Q: The target is a PIN domain-containing protein: MNVSHVYLDTSILIKRYVKEENSTLADSYFHQAQRGETVICLSEINLGEAAVVFDKYSRKTGIDARNRLQAMLSELGLLERSSSVEIYPVSSQIIRKAVETVLEQHIYIVDAIQLETCIEAGTTVFCSADRGLNAAARKLGIETAL

The starting minibinder is: SLTRAQLKRRFALHVDILYELAEMWGGEGAEEAKEVAREKKEKLDKMALGEPESAWKEFKKELDELEKMVEKNRN

In silico complex, binder last:
């Protein structure tokens, strides 16, 4: 089966549900997943991060954070039932590897958890607009979309 | 590759996603998008698994158009 797996950084994931630069890129991955052409991989930590981001948007722009979170959880849930989304738990093994990555790559623990989850999932591509995070990903042998 | 039954189920889930996104985002055109989604769901329910491949490709194009309509309301 030649189905690619793409891990979406939280900053890309949330752009599916709020209009920003790179929303078209986020939409493209969700469209591919809906067609069964790719699997979107995430960590459960991405869900927590997204809630924080939607809360910040609601305070800045007046969007309804709960509605955006519900839209995200609903779409991810439907796609997960069709095996087009995989959401990985934050295991103790992932955390222990992420600690090493923080110390080696000098990145925040949440970013390290994302990269270690990407490796655990056997993800083909890591998608982020963060140049520093992409550099860290490449040092770990992870192909980046941007 | 998907069987026709799997494809029909995936299309049904896709329509349900678009209806929910239109509802959650709201905005101008949201009610039109929801009505189109209901119409597509009814059309899909009536499509027999034996429909020709062209009918399934046409339905996919209709979903792509609805998805663009819904995504325009994201703010």
């Amino acid at each position: 089966m030649n189905v690619s797996h793409v891990y979406l950084d939280t900053s890309i994931l949330i752009k599916r549900y709020v209009k920003e630069e790179n929303s078209t890129l986020a939409d493209s991955y969700f469209h591919q997943a809906q067609r069964g052409e790719t699997v979107i991989c995430l960590s459960e930590i991405n869900l927590g991060e997204a809630a924080v981001v939607f809360d910040k948007y609601s305070r800045k722009t007046g969007i309804d954070a709960r509605n955006r979170l519900q839209a995200m959880l609903s779409e991810l849930g439907l796609l997960e039932r069709s095996s087009s989304v995989e959401i990985y738990p934050v295991s103790s093994q992932i955390i222990r590897k992420a600690v090493e990555t923080v110390l080696e790559q000098h990145i925040y623990i949440v970013d390290a958890i994302q990269l270690e989850t990407c490796i655990e999932a056997g993800t083909t591509v890591f998608c982020s607009a963060d140049r520093g995070l992409n550099a860290a990903a490449r040092k770990l042998g992870i192909e980046t979309a941007l | 590759s998907l069987t026709r039954a799997q494809l029909k189920r995936r299309f049904a889930l896709h329509v349900d996603i678009l209806y929910e996104l239109a509802e959650m985002w709201g905005g101008e055109g949201a009610e039109e998008a929801k009505e189109v989604a209901r119409e597509k769901k009814e059309k899909l329910d009536k499509m027999a698994l034996g429909e020709p491949e062209s009918a399934w490709k046409e339905f996919k194009k209709e979903l792509d158009e609805l998805e663009k309509m819904v995504e325009k309301n994201r703010n």

A: Every structure and binding outcome here is computed, not measured.

Q: In the binder, Glu20 rests on target Ser74, Leu21 grazes Arg16, Tyr17, Ala71 and Glu75, and Met24 meets Asn67, Gln70 and Ala71. Binder Arg74 lies along target Arg16 to Lys19 and pairs with Asp27. Give me a call on E20R+L21V+M24R+R74Q: keep, cut, or indifferent?

A: Cut; predicted binding worsens, and no reliable pose emerges. Glutamine cannot keep the salt bridge to target Asp27, but the blame could lie with any of these changes.

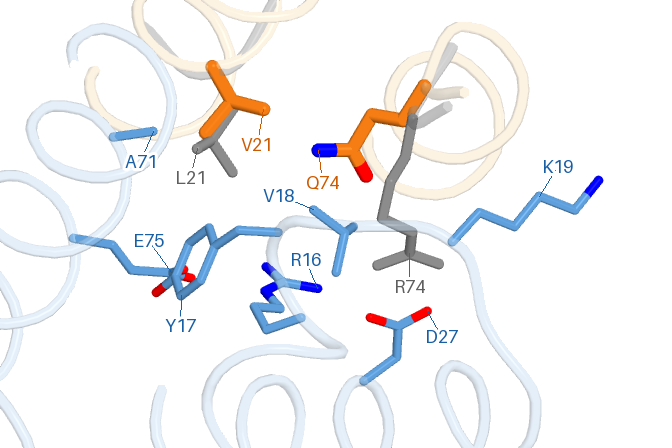
R74Q and L21V, overlaid on the parent's pose near target Arg16, Tyr17 and Asp27, with old side chains gray, new ones orange and target residues blue. Only one of the repeated predictions is pictured each time, with dashes for its possible hydrogen bonds; the description keeps to bonds found in a majority of the models.

Q: Binder Glu71 forms a salt bridge with target Arg16 and a hydrogen bond with His31, but sits near the like-charged Asp27. Summarise the binding consequence of E71Q.

A: Essentially unaltered predicted binding, so the parent stays. Gln71 only brushes target Arg16. Removing the charge may relieve about as much repulsion as it sacrifices attraction.

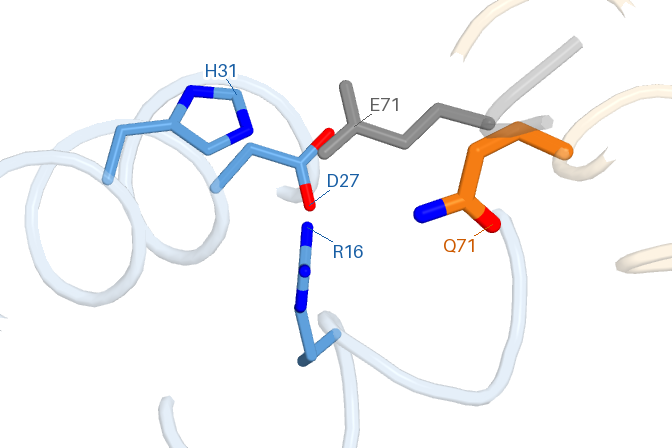
E71Q with target Arg16, Asp27 and His31.

Q: Binder His14 hydrogen-bonds to target Gln34, and Glu20, Leu21 and Met24 face the target helix around Ala71 and Ser74. Does H14S+E20D+L21V+M24F make the binder stickier?

A: No, it is predicted to be less sticky, and is dropped. The pose becomes uncertain. Shortening several side chains while adding a rigid ring may spoil the fit, though no change is isolated.

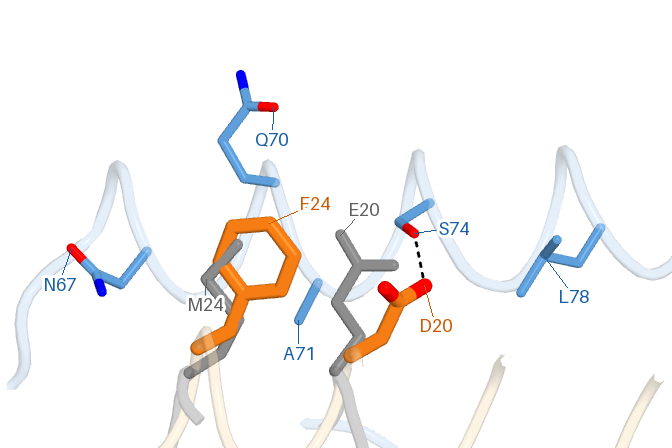
M24F and E20D with target Asn67, Gln70, Ala71, Ser74 and Leu78.

Q: Besides pairing with target Asp27, binder Arg74 hydrogen-bonds to the backbone of target Arg16. Is R74M a gain-of-affinity substitution?

A: No, it reduces predicted affinity and is discarded. No dependable pose remains. Methionine is long and flexible but lacks the charged, hydrogen-bonding tip, which suggests that packing alone is insufficient here.

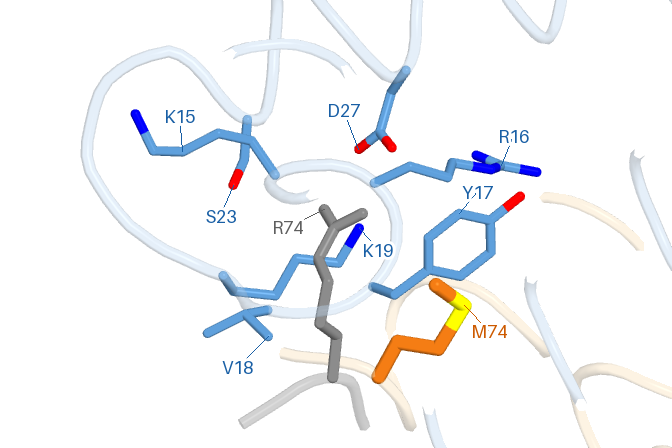
R74M with target Lys15 to Lys19, Ser23 and Asp27.

Q: Binder Glu20 lies against target Ser74. Would you expect E20V to loosen the hold?

A: No, it greatly tightens the predicted hold, and this becomes the parent. Val20 still rests on target Ser74. Binder Arg10, Asp16 and Ile17 gain packing against target Arg35, Leu78 and Gln34 respectively, although binder Glu67 loses its salt bridge to Arg16. A compact nonpolar group probably sits against this helix more easily than a carboxylate, which is costly to strip of water.

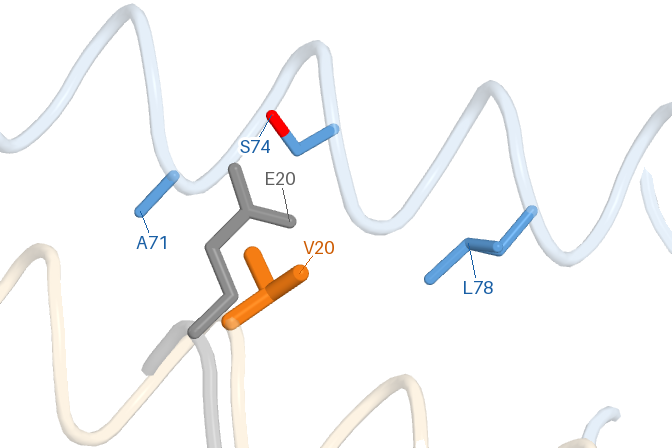
E20V with target Ala71, Ser74 and Leu78.

Q: Binder Leu21 now touches target Tyr17, and Glu71 still engages Arg16 and His31. What is your call on L21F+E71M?

A: Indifferent; predicted binding is about flat, and the parent stands. Phe21 spreads across target Arg16, Tyr17, Ala71 and Glu75, while Met71 only skims Arg16 and Asp27. Binder Asp16 and Ile17 lose contact with target Leu78, so gains and losses may cancel.

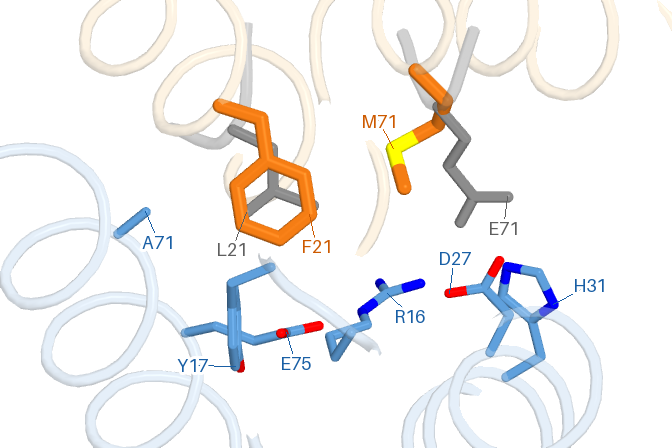
L21F and E71M with target Arg16, Tyr17, Asp27, His31, Ala71 and Glu75.

Q: Binder Glu28 sits in a loop, without lasting target contact. What does E28K do to binding?

A: Predicted binding is reduced, so Glu28 stays. Lysine makes no lasting contact either. The charge reversal might act at a distance, but the contacts offer no explanation.

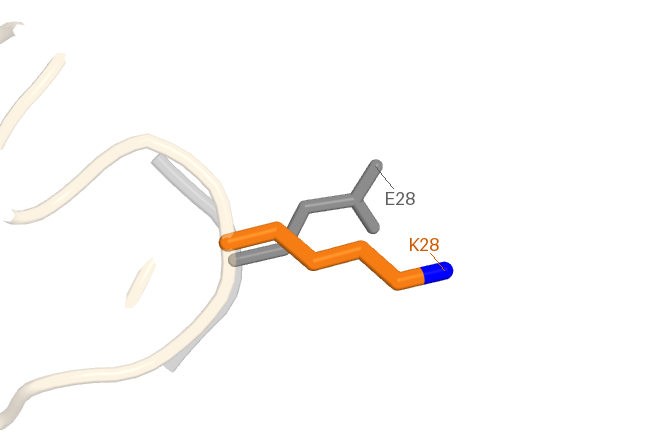
E28K, with no target residue close enough to draw.

Q: Binder Trp25 leans on target Tyr17 and Arg68. Does W25F make the binder stickier?

A: No, it is predicted to be far less sticky, and is not carried forward. There is no trustworthy pose to inspect. The smaller ring may give too little support in this particular parent, which need not mean that tryptophan is indispensable.

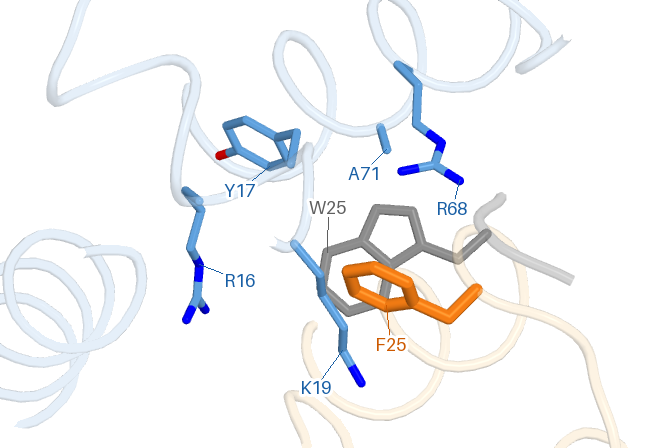
W25F with target Arg16, Tyr17, Lys19, Arg68 and Ala71.

Q: Binder Asp16 touches target Leu78, and binder Asn75 hydrogen-bonds to target Arg68. Is D16V+N75D a gain in affinity?

A: No, predicted affinity falls sharply, and the parent stays. Valine beside leucine and aspartate beside arginine both sound reasonable, yet no convincing pose forms, and the two effects cannot be separated.

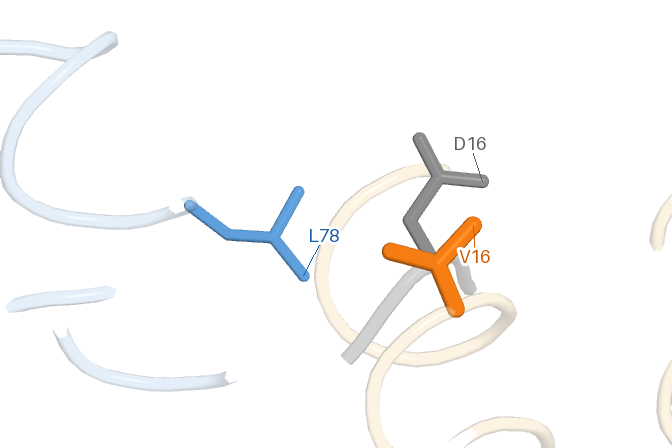
D16V, overlaid on the parent's pose beside target Leu78.

Q: Binder Met24 meets target Gln70 and Ala71, and Trp25 meets Tyr17 and Arg68. Binder Val15 and Asn73 have no regular partners. Would you expect V15I+M24Q+W25F+N73L to loosen the hold?

A: No, the predicted hold tightens, giving a new parent. Gln24 keeps methionine's partners, Phe25 adds target Ala71, Leu73 grazes Arg68, and Ile15 stays clear of the target. Binder Leu21 also gains target Ala71 and Glu75. Since W25F alone is so damaging in the predictions, its effect seems to depend on the accompanying changes, perhaps through how the helix settles.

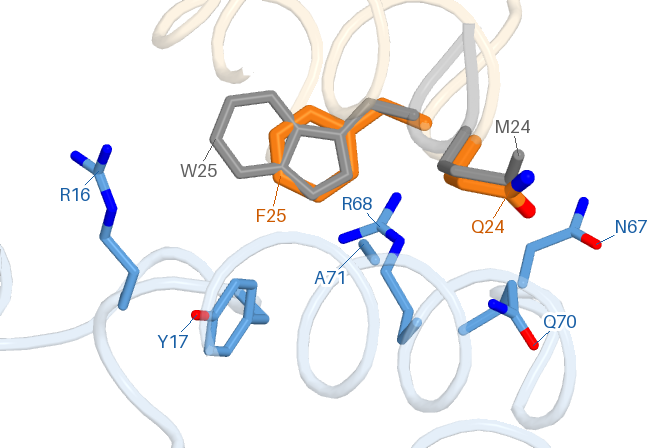
W25F and M24Q with target Arg16, Tyr17, Asn67, Arg68, Gln70 and Ala71.

Q: Binder Arg10 hydrogen-bonds to target Ser84 and the backbone of Ala33 and Gln34. Val20 rests on target Ser74, Phe25 on Tyr17, Arg68 and Ala71, and binder Glu67 engages Arg16 and His31. Keep, cut, or indifferent on R10T+V20H+F25N+E67N?

A: Cut; predicted binding is much worse, with no settled pose. Threonine lacks arginine's reach, and two nonpolar contact residues turn polar, so several losses could be adding up.

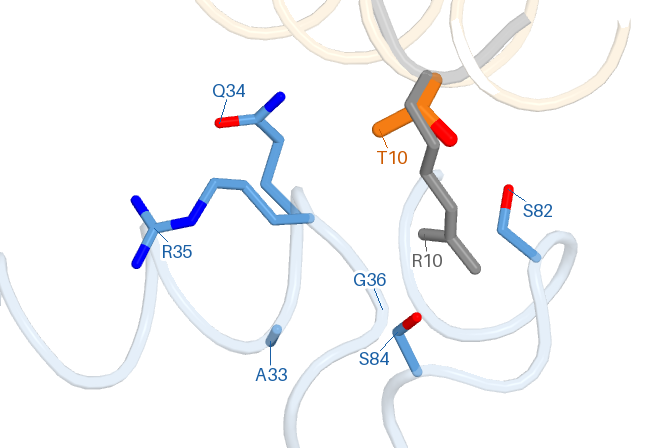
R10T, overlaid on the parent's pose near target Ala33 to Gly36, Ser82 and Ser84.

Q: Binder Glu42, on the second helix, has no consistent target contact. Summarise the consequence of E42A.

A: Predicted binding is about the same, and the parent is retained. Ala42 also stays off the target, so this side chain probably contributes little.

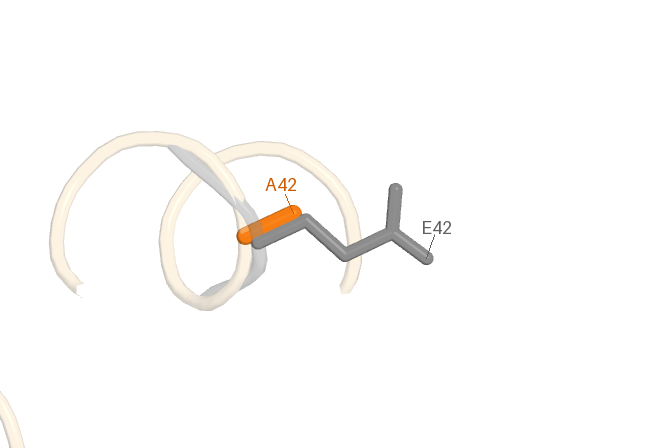
E42A, with no target residue within drawing range.

Q: Binder His14 packs against and hydrogen-bonds to target Gln34, while binder Val36 makes no sustained target contact. Does H14K+V36I make the binder stickier?

A: Yes, stickier in the prediction, and it becomes the parent. Yet Lys14 only brushes target Gln34, and Ile36 remains away from the interface. Binder Phe25 even loses target Ala71, and Glu67 its salt bridge to Arg16. The contacts do not account for the gain, and neither change can claim it alone.

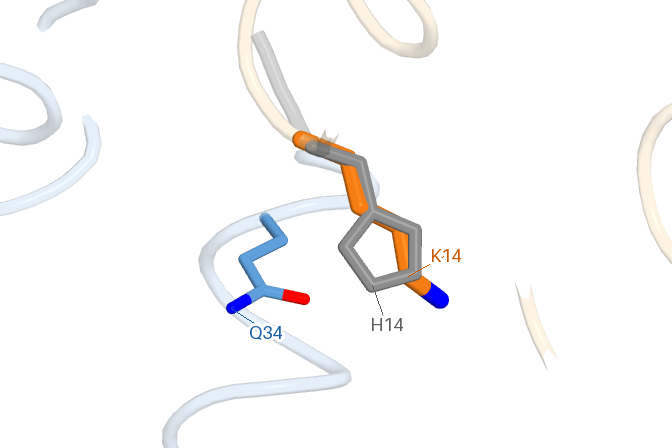
H14K with target Gln34.

Q: Binder Gln24 lies on target Gln70 and Ala71, and Leu73 just reaches Arg68. Is Q24M+L73N a gain in affinity?

A: No, predicted affinity drops, so Gln24 and Leu73 stay. The restored starting residues touch the same partners, which leaves the cause unclear. At least one of the reversed changes appears useful. Leucine favors a helix more than asparagine does, so binder stability is one possibility.

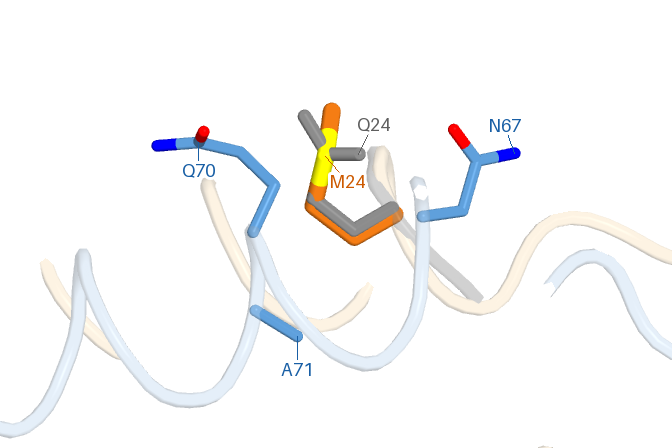
Q24M with target Asn67, Gln70 and Ala71.

Q: Binder Arg10 now also hydrogen-bonds to the backbone of target Ser82. Leu21 meets target Tyr17, Ala71 and Glu75, Phe25 meets Tyr17 and Arg68, and Glu67 bonds to His31. Would you expect R10N+L21F+F25L+E67K to loosen the hold?

A: Yes, the predicted hold loosens greatly, and the variant is dropped. Asn10 stays by target Gln34 and Arg35 but misses Ser82 and Ser84. Phe21 trades target Ala71 for Arg16, Leu25 loses Tyr17, and Lys67 touches His31 without a hydrogen bond. Binder Glu71 also loses its bonds to target Arg16 and His31. The damage is probably shared.

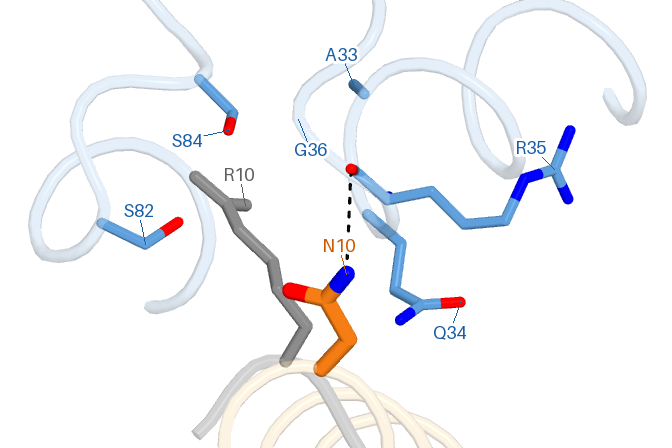
R10N with target Ala33 to Gly36, Ser82 and Ser84.

Q: Binder Leu21, within the first helix, sits against target Tyr17, Ala71 and Glu75. Give me a call on L21P.

A: Cut; predicted binding worsens severely. Pro21 holds no stable target contact, and binder Phe25 loses target Tyr17. Proline cannot donate a backbone hydrogen bond, so it probably distorts the helix as well as removing leucine's packing.

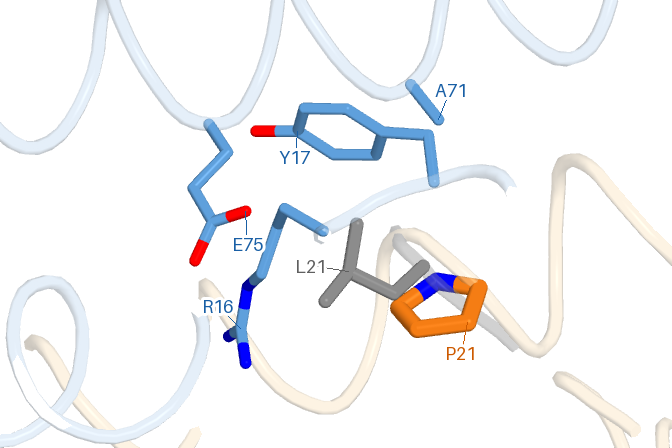
L21P with target Arg16, Tyr17, Ala71 and Glu75.

Q: Binder Arg10 bonds to target Ala33, Gln34, Ser82 and Ser84, and Val20 rests on Ser74. Binder Glu67 and Glu71 bond to target His31, with Glu71 also pairing with Arg16. Summarise the consequence of R10K+V20E+E67Q+E71D.

A: Greatly reduced predicted binding, so the parent stays. Lys10 packs against target Arg35 without arginine's hydrogen bonds. Asp71 loses target Arg16 and His31 but remains near the like-charged Asp27, whereas Gln67 keeps its bond to His31. Glu20 still touches target Ser74, but undoes a change that helps greatly on its own. Any of these may contribute.

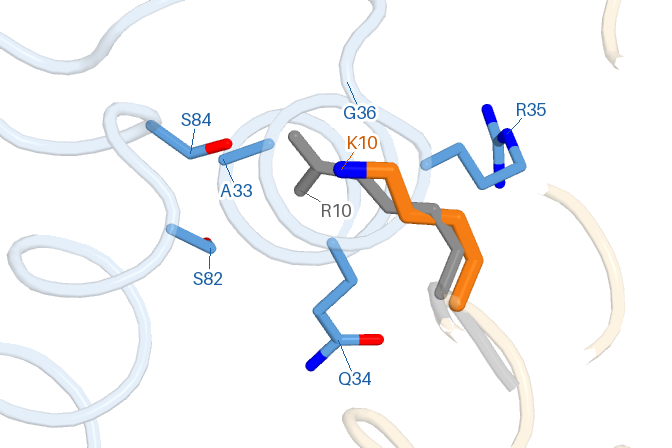
R10K with target Ala33 to Gly36, Ser82 and Ser84.

Q: Which design comes out best overall?

A: The parent carrying H14K+V15I+E20V+M24Q+W25F+V36I+N73L, which is predicted to bind far better than the start, with a confidently modelled interface: SLTRAQLKRRFALKIDILYVLAEQFGGEGAEEAKEIAREKKEKLDKMALGEPESAWKEFKKELDELEKMVEKLRN

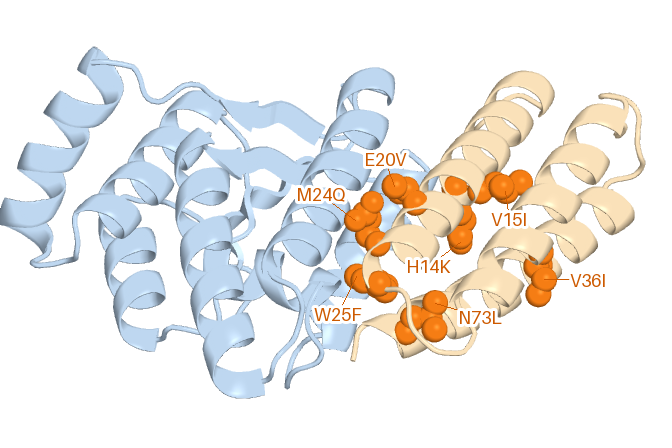
The final complex, with the target pale blue, the binder pale orange and side chains that differ from the start as orange spheres.

Q: What does this target want from a binder?

A: The predictions favor a largely nonpolar face on the binder's first helix. Leu13 and Ile17 cover target Leu78, with Ile17 also reaching Gln34, Glu75 and Leu79. A small hydrophobic residue at binder position 20, against target Ser74, gives the clearest gain. Leu21 and an aromatic ring at 25 meet target Tyr17, though phenylalanine at 25 is favored only alongside other changes, in a set that includes Gln24 and Leu73.

Arginines flank that face. Binder Arg74 pairs with target Asp27 and bonds to the backbone of Lys15 and Arg16. Binder Arg10 bonds around target Ala33, Gln34, Ser82 and Ser84, though its replacements only appear in combinations. Binder Glu67 and Glu71 engage target His31, but the charge at 71 seems dispensable.

The predictions argue against glutamate at binder position 20, proline at 21, lysine at 28, and losing the arginine at 74 or, less certainly, at 10.